# Fitting a helical minibinder to an archease domain

When acidic and hydrophobic side chains lie side by side, a binder faces an awkward problem: it must cover the greasy surface without stranding the nearby carboxylates away from water and without partners. The target here, an archease domain-containing protein from Actinomycetes, presents this mixture along a helix and a neighbouring strand. The binder is a helical miniprotein of 69 residues.

Target sequence: MSRGHRSLGHTADIVLQAWAPSRDECLAEAVIALVESFADTSGRRAEWSRAADLPAGTDQDTLLAALDEVIFILDTEGAVPVSVRTERTPGGLRLDLGLVALDKVQLTGTPPKAITLHGLRFGRIDSGWSCEVIVDI

Starting binder: NEERIRELEEELAIIAKELWAIRQSIYAIYKDSPGSPAGIREIERLWREYDELLAVNKAIYAERERLLQ

The predicted pose of the binder on its target:
Amino acid sequence: MSRGHRSLGHTADIVLQAWAPSRDECLAEAVIALVESFADTSGRRAEWSRAADLPAGTDQDTLLAALDEVIFILDTEGAVPVSVRTERTPGGLRLDLGLVALDKVQLTGTPPKAITLHGLRFGRIDSGWSCEVIVDI
Amino acid sequence: NEERIRELEEELAIIAKELWAIRQSIYAIYKDSPGSPAGIREIERLWREYDELLAVNKAIYAERERLLQ
């Protein structure tokens, strides 16, 4: 066999970590961590808002749904959240996302494509709540 | 013209539902068949469909934005 080589496509990953005293605060921190991994939103105020109703599920399901909603808004509207509010609902959890157009913020990294399910963690720790997320860019 | 913008918004809503459904299918395969070769191939196929449909979505979105100026 003669010598040869090749390259196959692959996806770069980043790791996000967030923590807070409560579950819903930690979820909000994770949303902001995702945005700030690729954009500097310092000093930006929300220009409009979007509500997202997250279905009931495990804590990991809720975290996945929240972060995937952010990616979906980025894809379909070219916008990112700069503020997050949460409200418990009979069907689960509602996010109120304050948005700004991506073209009005400074990109500092590669925008995300997907959330990787392996290694996804969201749970109680001694001082509150924490999560760790691997993002496919 | 308001009627054209409304038509584009209706198209965007339909496409957004399809894009969302593709994302949910991808995550379901991750949950049901983590790491399987058949699952990986299906996920790659679904991402190609997603990217193609997203390109259509972005073109319609840009036309709507142009009309709103």
């Amino acid at each position: 066999m003669s010598r040869g080589h090749r390259s196959l496509g692959h996806t770069a990953d980043i790791v996000l970590q967030a923590w807070a005293p409560s579950r819903d605060e930690c979820l909000a921190e994770a949303v902001i961590a995702l945005v700030e991994s690729f954009a500097d939103t310092s000093g930006r105020r929300a220009e409009w808002s979007r509500a997202a109703d997250l279905p009931a599920g495990t804590d990991q399901d809720t975290l996945l749904a929240a972060l995937d909603e952010v990616i979906f808004i980025l894809d379909t509207e070219g916008a990112v959240p700069v503020s997050v509010r949460t409200e418990r609902t009979p069907g689960g959890l509602r996010l109120d996302l304050g948005l700004v157009a991506l073209d009005k913020v400074q990109l500092t990294g590669t925008p995300p494509k997907a959330i990787t399910l392996h290694g996804l963690r969201f749970g109680r720790i001694d001082s509150g709540w924490s999560c760790e997320v691997i993002v496919d860019i | 013209n308001e009627e054209r913008i409304r038509e584009l918004e209706e198209e965007l809503a339909i496409i957004a539902k399809e894009l969302w459904a593709i994302r949910q299918s991808i995550y379901a395969i991750y949950k049901d068949s983590p790491g399987s070769p058949a699952g990986i191939r299906e996920i790659e196929r679904l991402w190609r469909e997603y990217d193609e449909l997203l390109a259509v979505n972005k073109a319609i979105y840009a036309e709507r934005e142009r009309l709103l100026q």

All structures and binding effects described here are predicted by computation rather than measured in a laboratory. Every swap is made in the binder, and each mutant is built from and compared with the current lead, the best design so far.

## The second helix, facing the target's Asp75 and strand

Alanine in place of Asn57 brings a large loss of predicted affinity. The asparagine only grazes the target's Asp75 and Thr76, yet without it the binder cannot be placed reliably on the target. So faint a contact does not explain the size of the loss.

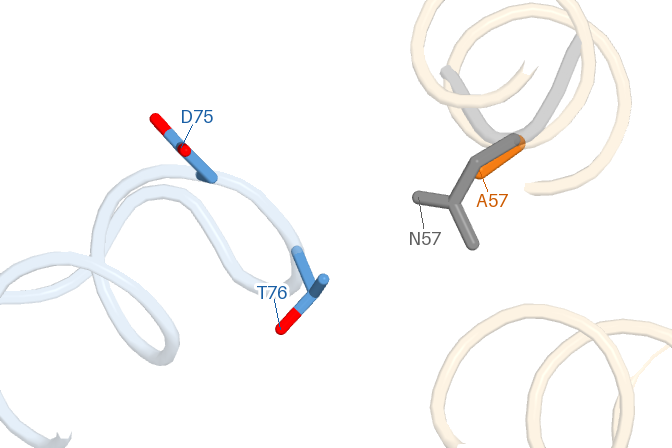
Alanine in place of Asn57, overlaid on the earlier pose near the target's Asp75 and Thr76, with the old side chain gray, the new one orange and target residues blue. Throughout, dashed lines are the polar contacts of just the one model drawn; only those that persist from model to model count as bonds in the text.

Between the current lead and a mutant with lysine in place of Leu54, the better predicted binder is the lead, by far. The leucine rests against the target's Asp75. Lysine keeps that contact and adds a salt bridge to it, but the binder shifts, and its Leu19 leaves the target's Phe72. The new charge pair apparently cannot pay for the disturbed packing.

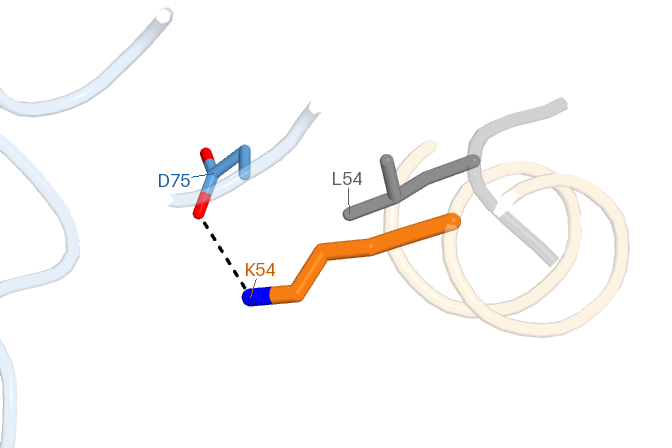
Lysine in place of Leu54, beside the target's Asp75.

With aspartate in place of Trp47, the modelled binder seems to hold the target far less strongly than the current lead does. The broad indole ring lies against Lys113 and Ala114 of the target's strand. Aspartate finds no lasting contact, and the binder adopts a different pose. This suggests that covering the strand matters more than offering its lysine an opposite charge.

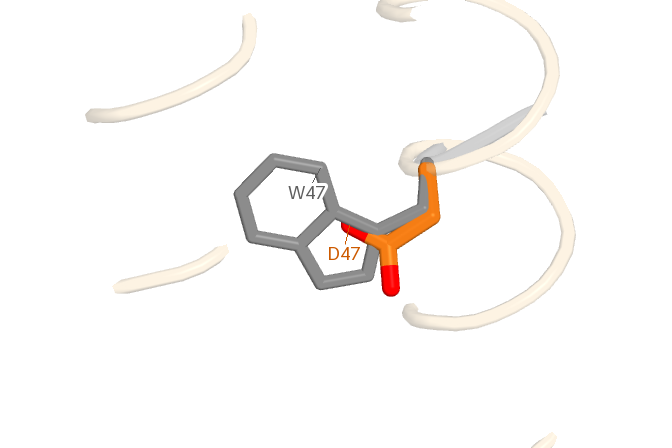
Aspartate in place of Trp47, with the old binder overlaid on the new pose.

## Along the target's helix

With leucine in place of Tyr27, predicted affinity probably sinks far below that of the current lead. The tyrosine fits against the target's Leu64, Asp68 and Leu117, while hydrogen bonding to Asp68 and the backbone of Ile115. The mutant has no trustworthy pose. Leucine is hydrophobic too, but lacks the reach and the hydroxyl that this mixed patch appears to need.

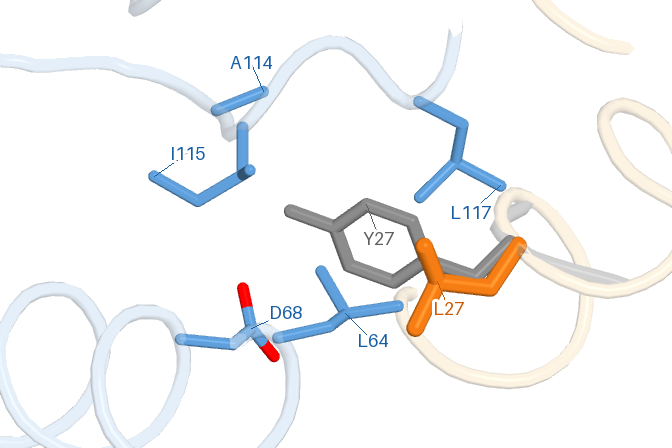
Leucine in place of Tyr27, overlaid on the earlier pose among the target's Leu64, Asp68, Ala114, Ile115 and Leu117.

Lysine in place of Asn57 registers as a steep decline in computed affinity. A positive charge might seem well suited to the neighbourhood of the target's Asp75 and Glu77, but the asparagine's light touch gives way to a complex with no dependable arrangement. Nearby acids are evidently not reason enough to add a lysine.

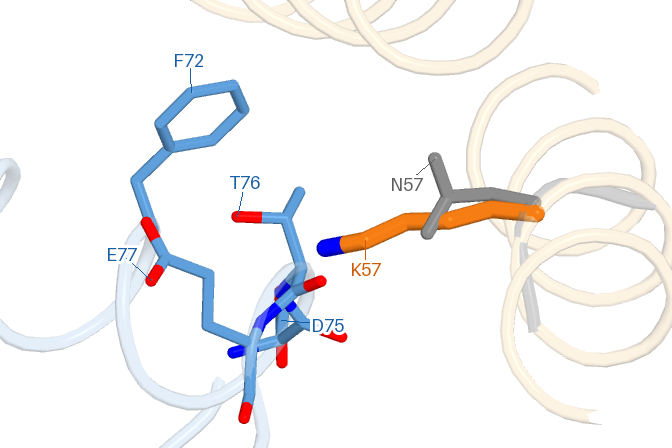
Lysine in place of Asn57, overlaid on the earlier pose near the target's Phe72, Asp75, Thr76 and Glu77.

Phenylalanine in place of Leu19, proline in place of Lys31 and glycine in place of Asp51 together give a large predicted loss. In the lead, these positions respectively meet the target's Phe72, form a salt bridge with its Asp61 and brush its Lys113. The mutant cannot be positioned with confidence. Proline and glycine both tend to destabilize helices, a plausible cause, although no one swap can be blamed. The starting design remains the lead.

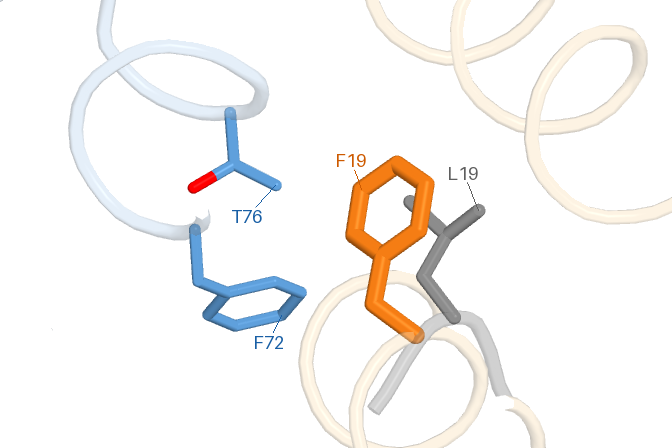
Phenylalanine in place of Leu19, overlaid on the earlier pose near the target's Phe72 and Thr76.

## The periphery and the patch around the target's Asp68

Of the current lead and a mutant with aspartate in place of Ile40, the mutant is expected to be the better binder. Neither side chain keeps in touch with the target, so the contacts offer no explanation. Asp40 is carried forward.

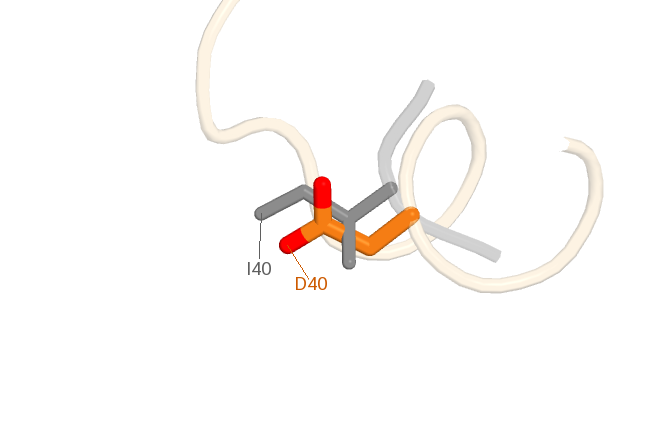
Aspartate in place of Ile40, with no target residue close enough to be drawn.

With arginine in place of Trp20, the modelled binder appears to bind more strongly than the current lead. Tryptophan simply leans on the target's Phe72. Arginine preserves that contact and forms a salt bridge with the target's Glu69, while the binder's Arg23 gains packing against the target's Ile71. A long side chain with a charged tip can plausibly serve both the ring and the acid beside it. Arg20 joins Asp40 in the lead.

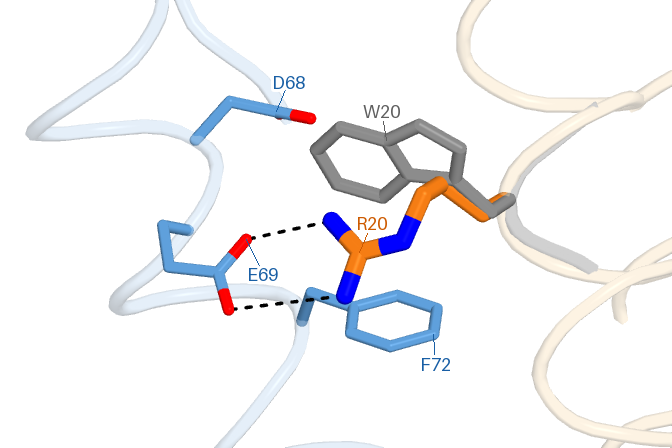
Arginine in place of Trp20, with the target's Asp68, Glu69 and Phe72.

With tryptophan in place of Arg20, lysine in place of Gln24 and lysine in place of Arg45, computed affinity probably falls far below the lead's. Tryptophan still meets the target's Phe72, but the bridge to Glu69 disappears, as does the contact between the binder's Arg23 and the target's Ile71. Positions 24 and 45 make no persistent target contact before or after. Undoing the previous swap likely contributes, though the lysines may share the blame.

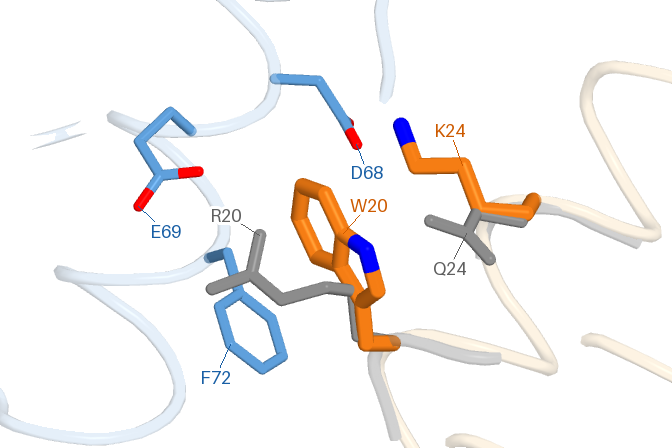
Tryptophan in place of Arg20 and lysine in place of Gln24, with the target's Asp68, Glu69 and Phe72.

Asparagine in place of Tyr27 marks a decline in predicted affinity from the current lead. It still touches the target's Leu64, but gives up the packing and hydrogen bonds with Asp68 and Ile115. The binder's Arg23 picks up contact with the target's Phe72, without making up the difference. Taken with the leucine mutant, this suggests that neither a smaller polar group nor a smaller hydrophobic one can do tyrosine's combined job.

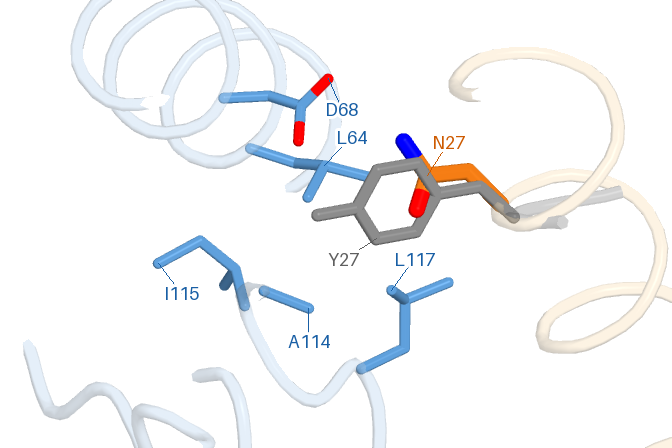
Asparagine in place of Tyr27, among the target's Leu64, Asp68, Ala114, Ile115 and Leu117.

Lysine in place of Arg64 leaves predicted affinity about level. The swap conserves positive charge at a position where neither residue engages the target, so little change is reasonable. The lead keeps Arg64.

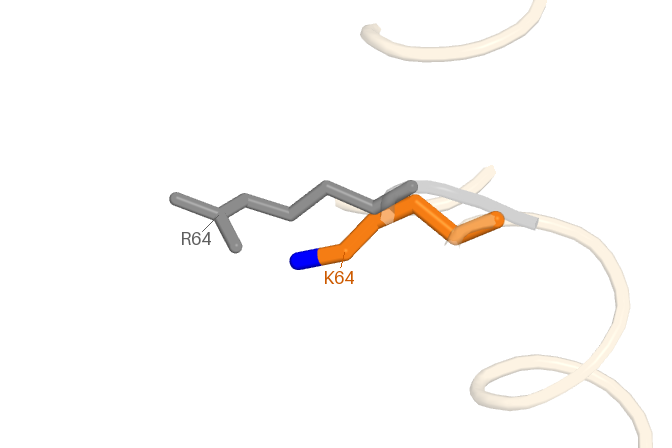
Lysine in place of Arg64, with no target residue near enough to show.

## Around the target's Phe72, Asp75 and Thr76

Between the current lead and a mutant with valine in place of Leu19, arginine in place of Lys31 and arginine in place of Lys58, the better predicted binder is the mutant. Valine retains leucine's contact with the target's Phe72 and also meets Thr76. Arg31 gives up the salt bridge to the target's Asp61 and merely skims Leu64 and Leu117, while Arg58 loses a faint contact with the target's Asp75. Elsewhere, the binder's Asn57 gains a hydrogen bond to the backbone of the target's Thr76. A closer fit around that threonine may explain the gain, but no swap can be credited alone. All three are carried forward.

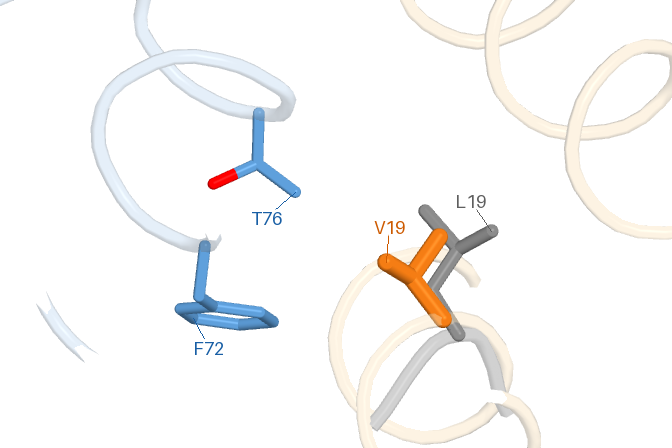
Valine in place of Leu19, beside the target's Phe72 and Thr76.

With asparagine in place of Arg20, modelled binding seems far weaker than in the current lead. Arginine's contacts with the target's Glu69 and Phe72 are gone, and the binder sits differently, with Asn20 against the target's Gly78 and Leu102. A short, neutral side chain presumably supplies neither the charge nor the packing surface that supports the lead's pose.

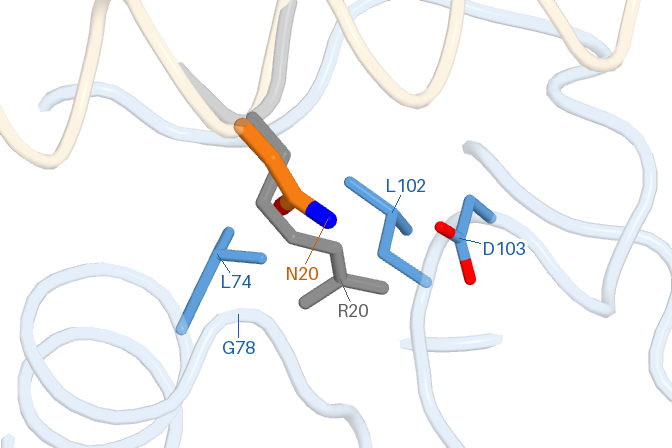
Asparagine in place of Arg20, with the old binder overlaid on the new pose near the target's Leu74, Gly78, Leu102 and Asp103.

With aspartate in place of Val19, predicted affinity probably drops far below the lead's. Valine nestles against the target's Phe72 and Thr76, whereas aspartate hardly reaches them and the binder shifts. A carboxylate is costly to remove from water, and is likely a poor partner for an aromatic ring on an already acidic surface.

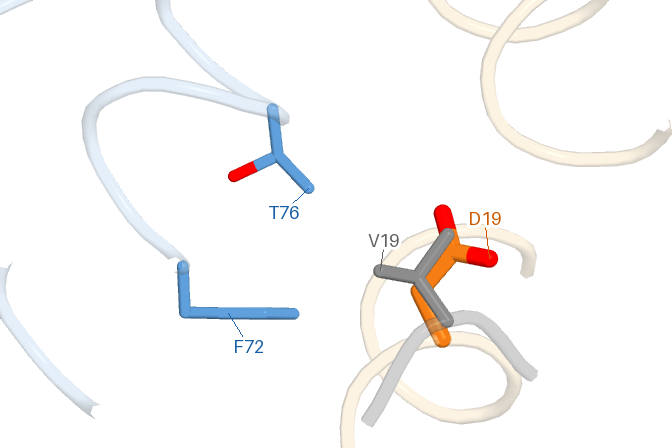
Aspartate in place of Val19, beside the target's Phe72 and Thr76.

Proline in place of Tyr50 amounts to a severe decline in computed affinity. Tyrosine both lies against the target's Asp75 and hydrogen bonds to it, and proline does neither. As the pose shifts, the binder's Val19 leaves the target's Thr76. The binder's Arg23 gains contact with the target's Phe72, but loses its packing against Asp68 and its bond to the Lys113 backbone. Proline may also distort the helix, so the value of the tyrosine itself is hard to separate out.

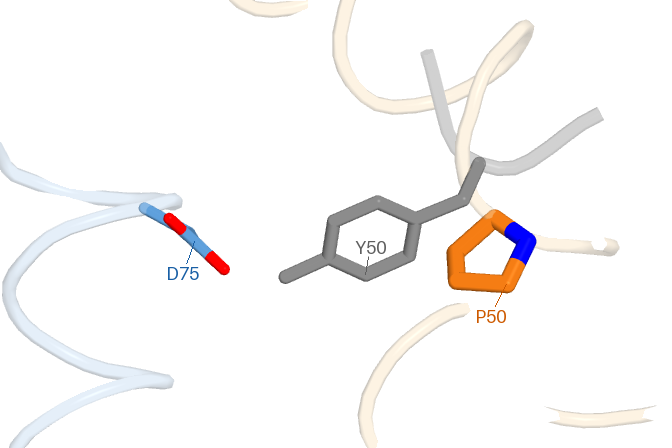
Proline in place of Tyr50, near the target's Asp75.

Phenylalanine in place of Asn57 gives a loss of predicted affinity. The ring contacts the target's Thr76 but cannot replace the hydrogen bond to its backbone. The binder's Arg58 gains a salt bridge and a backbone hydrogen bond with the target's Asp75. However, the binder's Val19 parts from Thr76, and its Tyr61 loses a hydrogen bond to the backbone of the target's Glu77. Since alanine and lysine also fare badly in the starting design, a compact, neutral amide seems to suit this position.

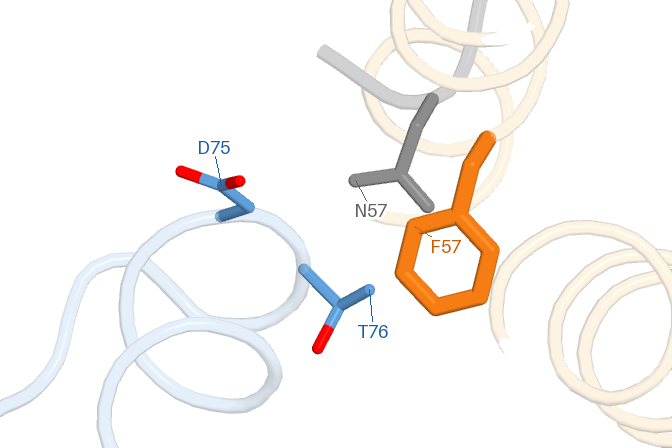
Phenylalanine in place of Asn57, beside the target's Asp75 and Thr76.

## The whole interface

The best design carries Val19, Arg20, Arg31, Asp40 and Arg58. It is predicted to bind far better than the starting design, and its interface is modelled with confidence.

Final binder: NEERIRELEEELAIIAKEVRAIRQSIYAIYRDSPGSPAGDREIERLWREYDELLAVNRAIYAERERLLQ

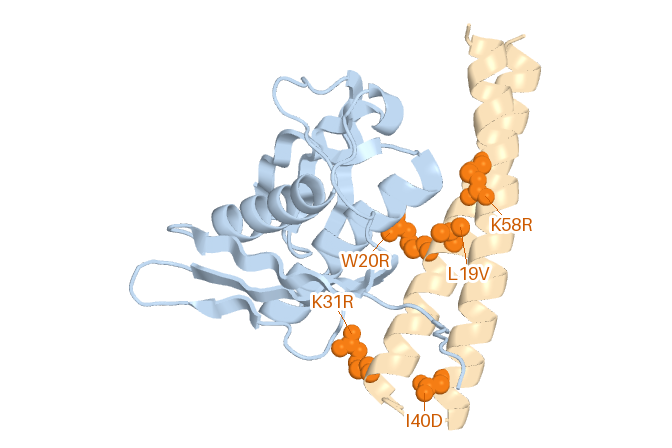
The final complex, with the target pale blue, the binder pale orange and side chains that differ from the start as orange spheres.

On the binder's first helix, the predictions favor side chains that combine packing with polar bonds. Tyrosine at 27 covers the target's Leu64 and Leu117 while bonding to Asp68 and the Ile115 backbone, and arginine at 20 spans the target's Phe72 and Glu69. Position 19 suits a modest hydrophobic residue such as valine. The binder's Arg23 bridges the target's Asp68 and Asp75, although no mutant tests it.

On the second helix, they favor tryptophan at 47 against the target's strand, tyrosine at 50 and leucine at 54 around its Asp75, and asparagine at 57 for its Thr76 backbone. They also prefer aspartate to isoleucine at 40, for reasons the contacts do not reveal.

The predictions argue against shortening the binder's side chains at 20 and 27, putting acids at 19 or 47, adding lysine at 54 or 57 merely because the target is acidic, and introducing proline into the helices.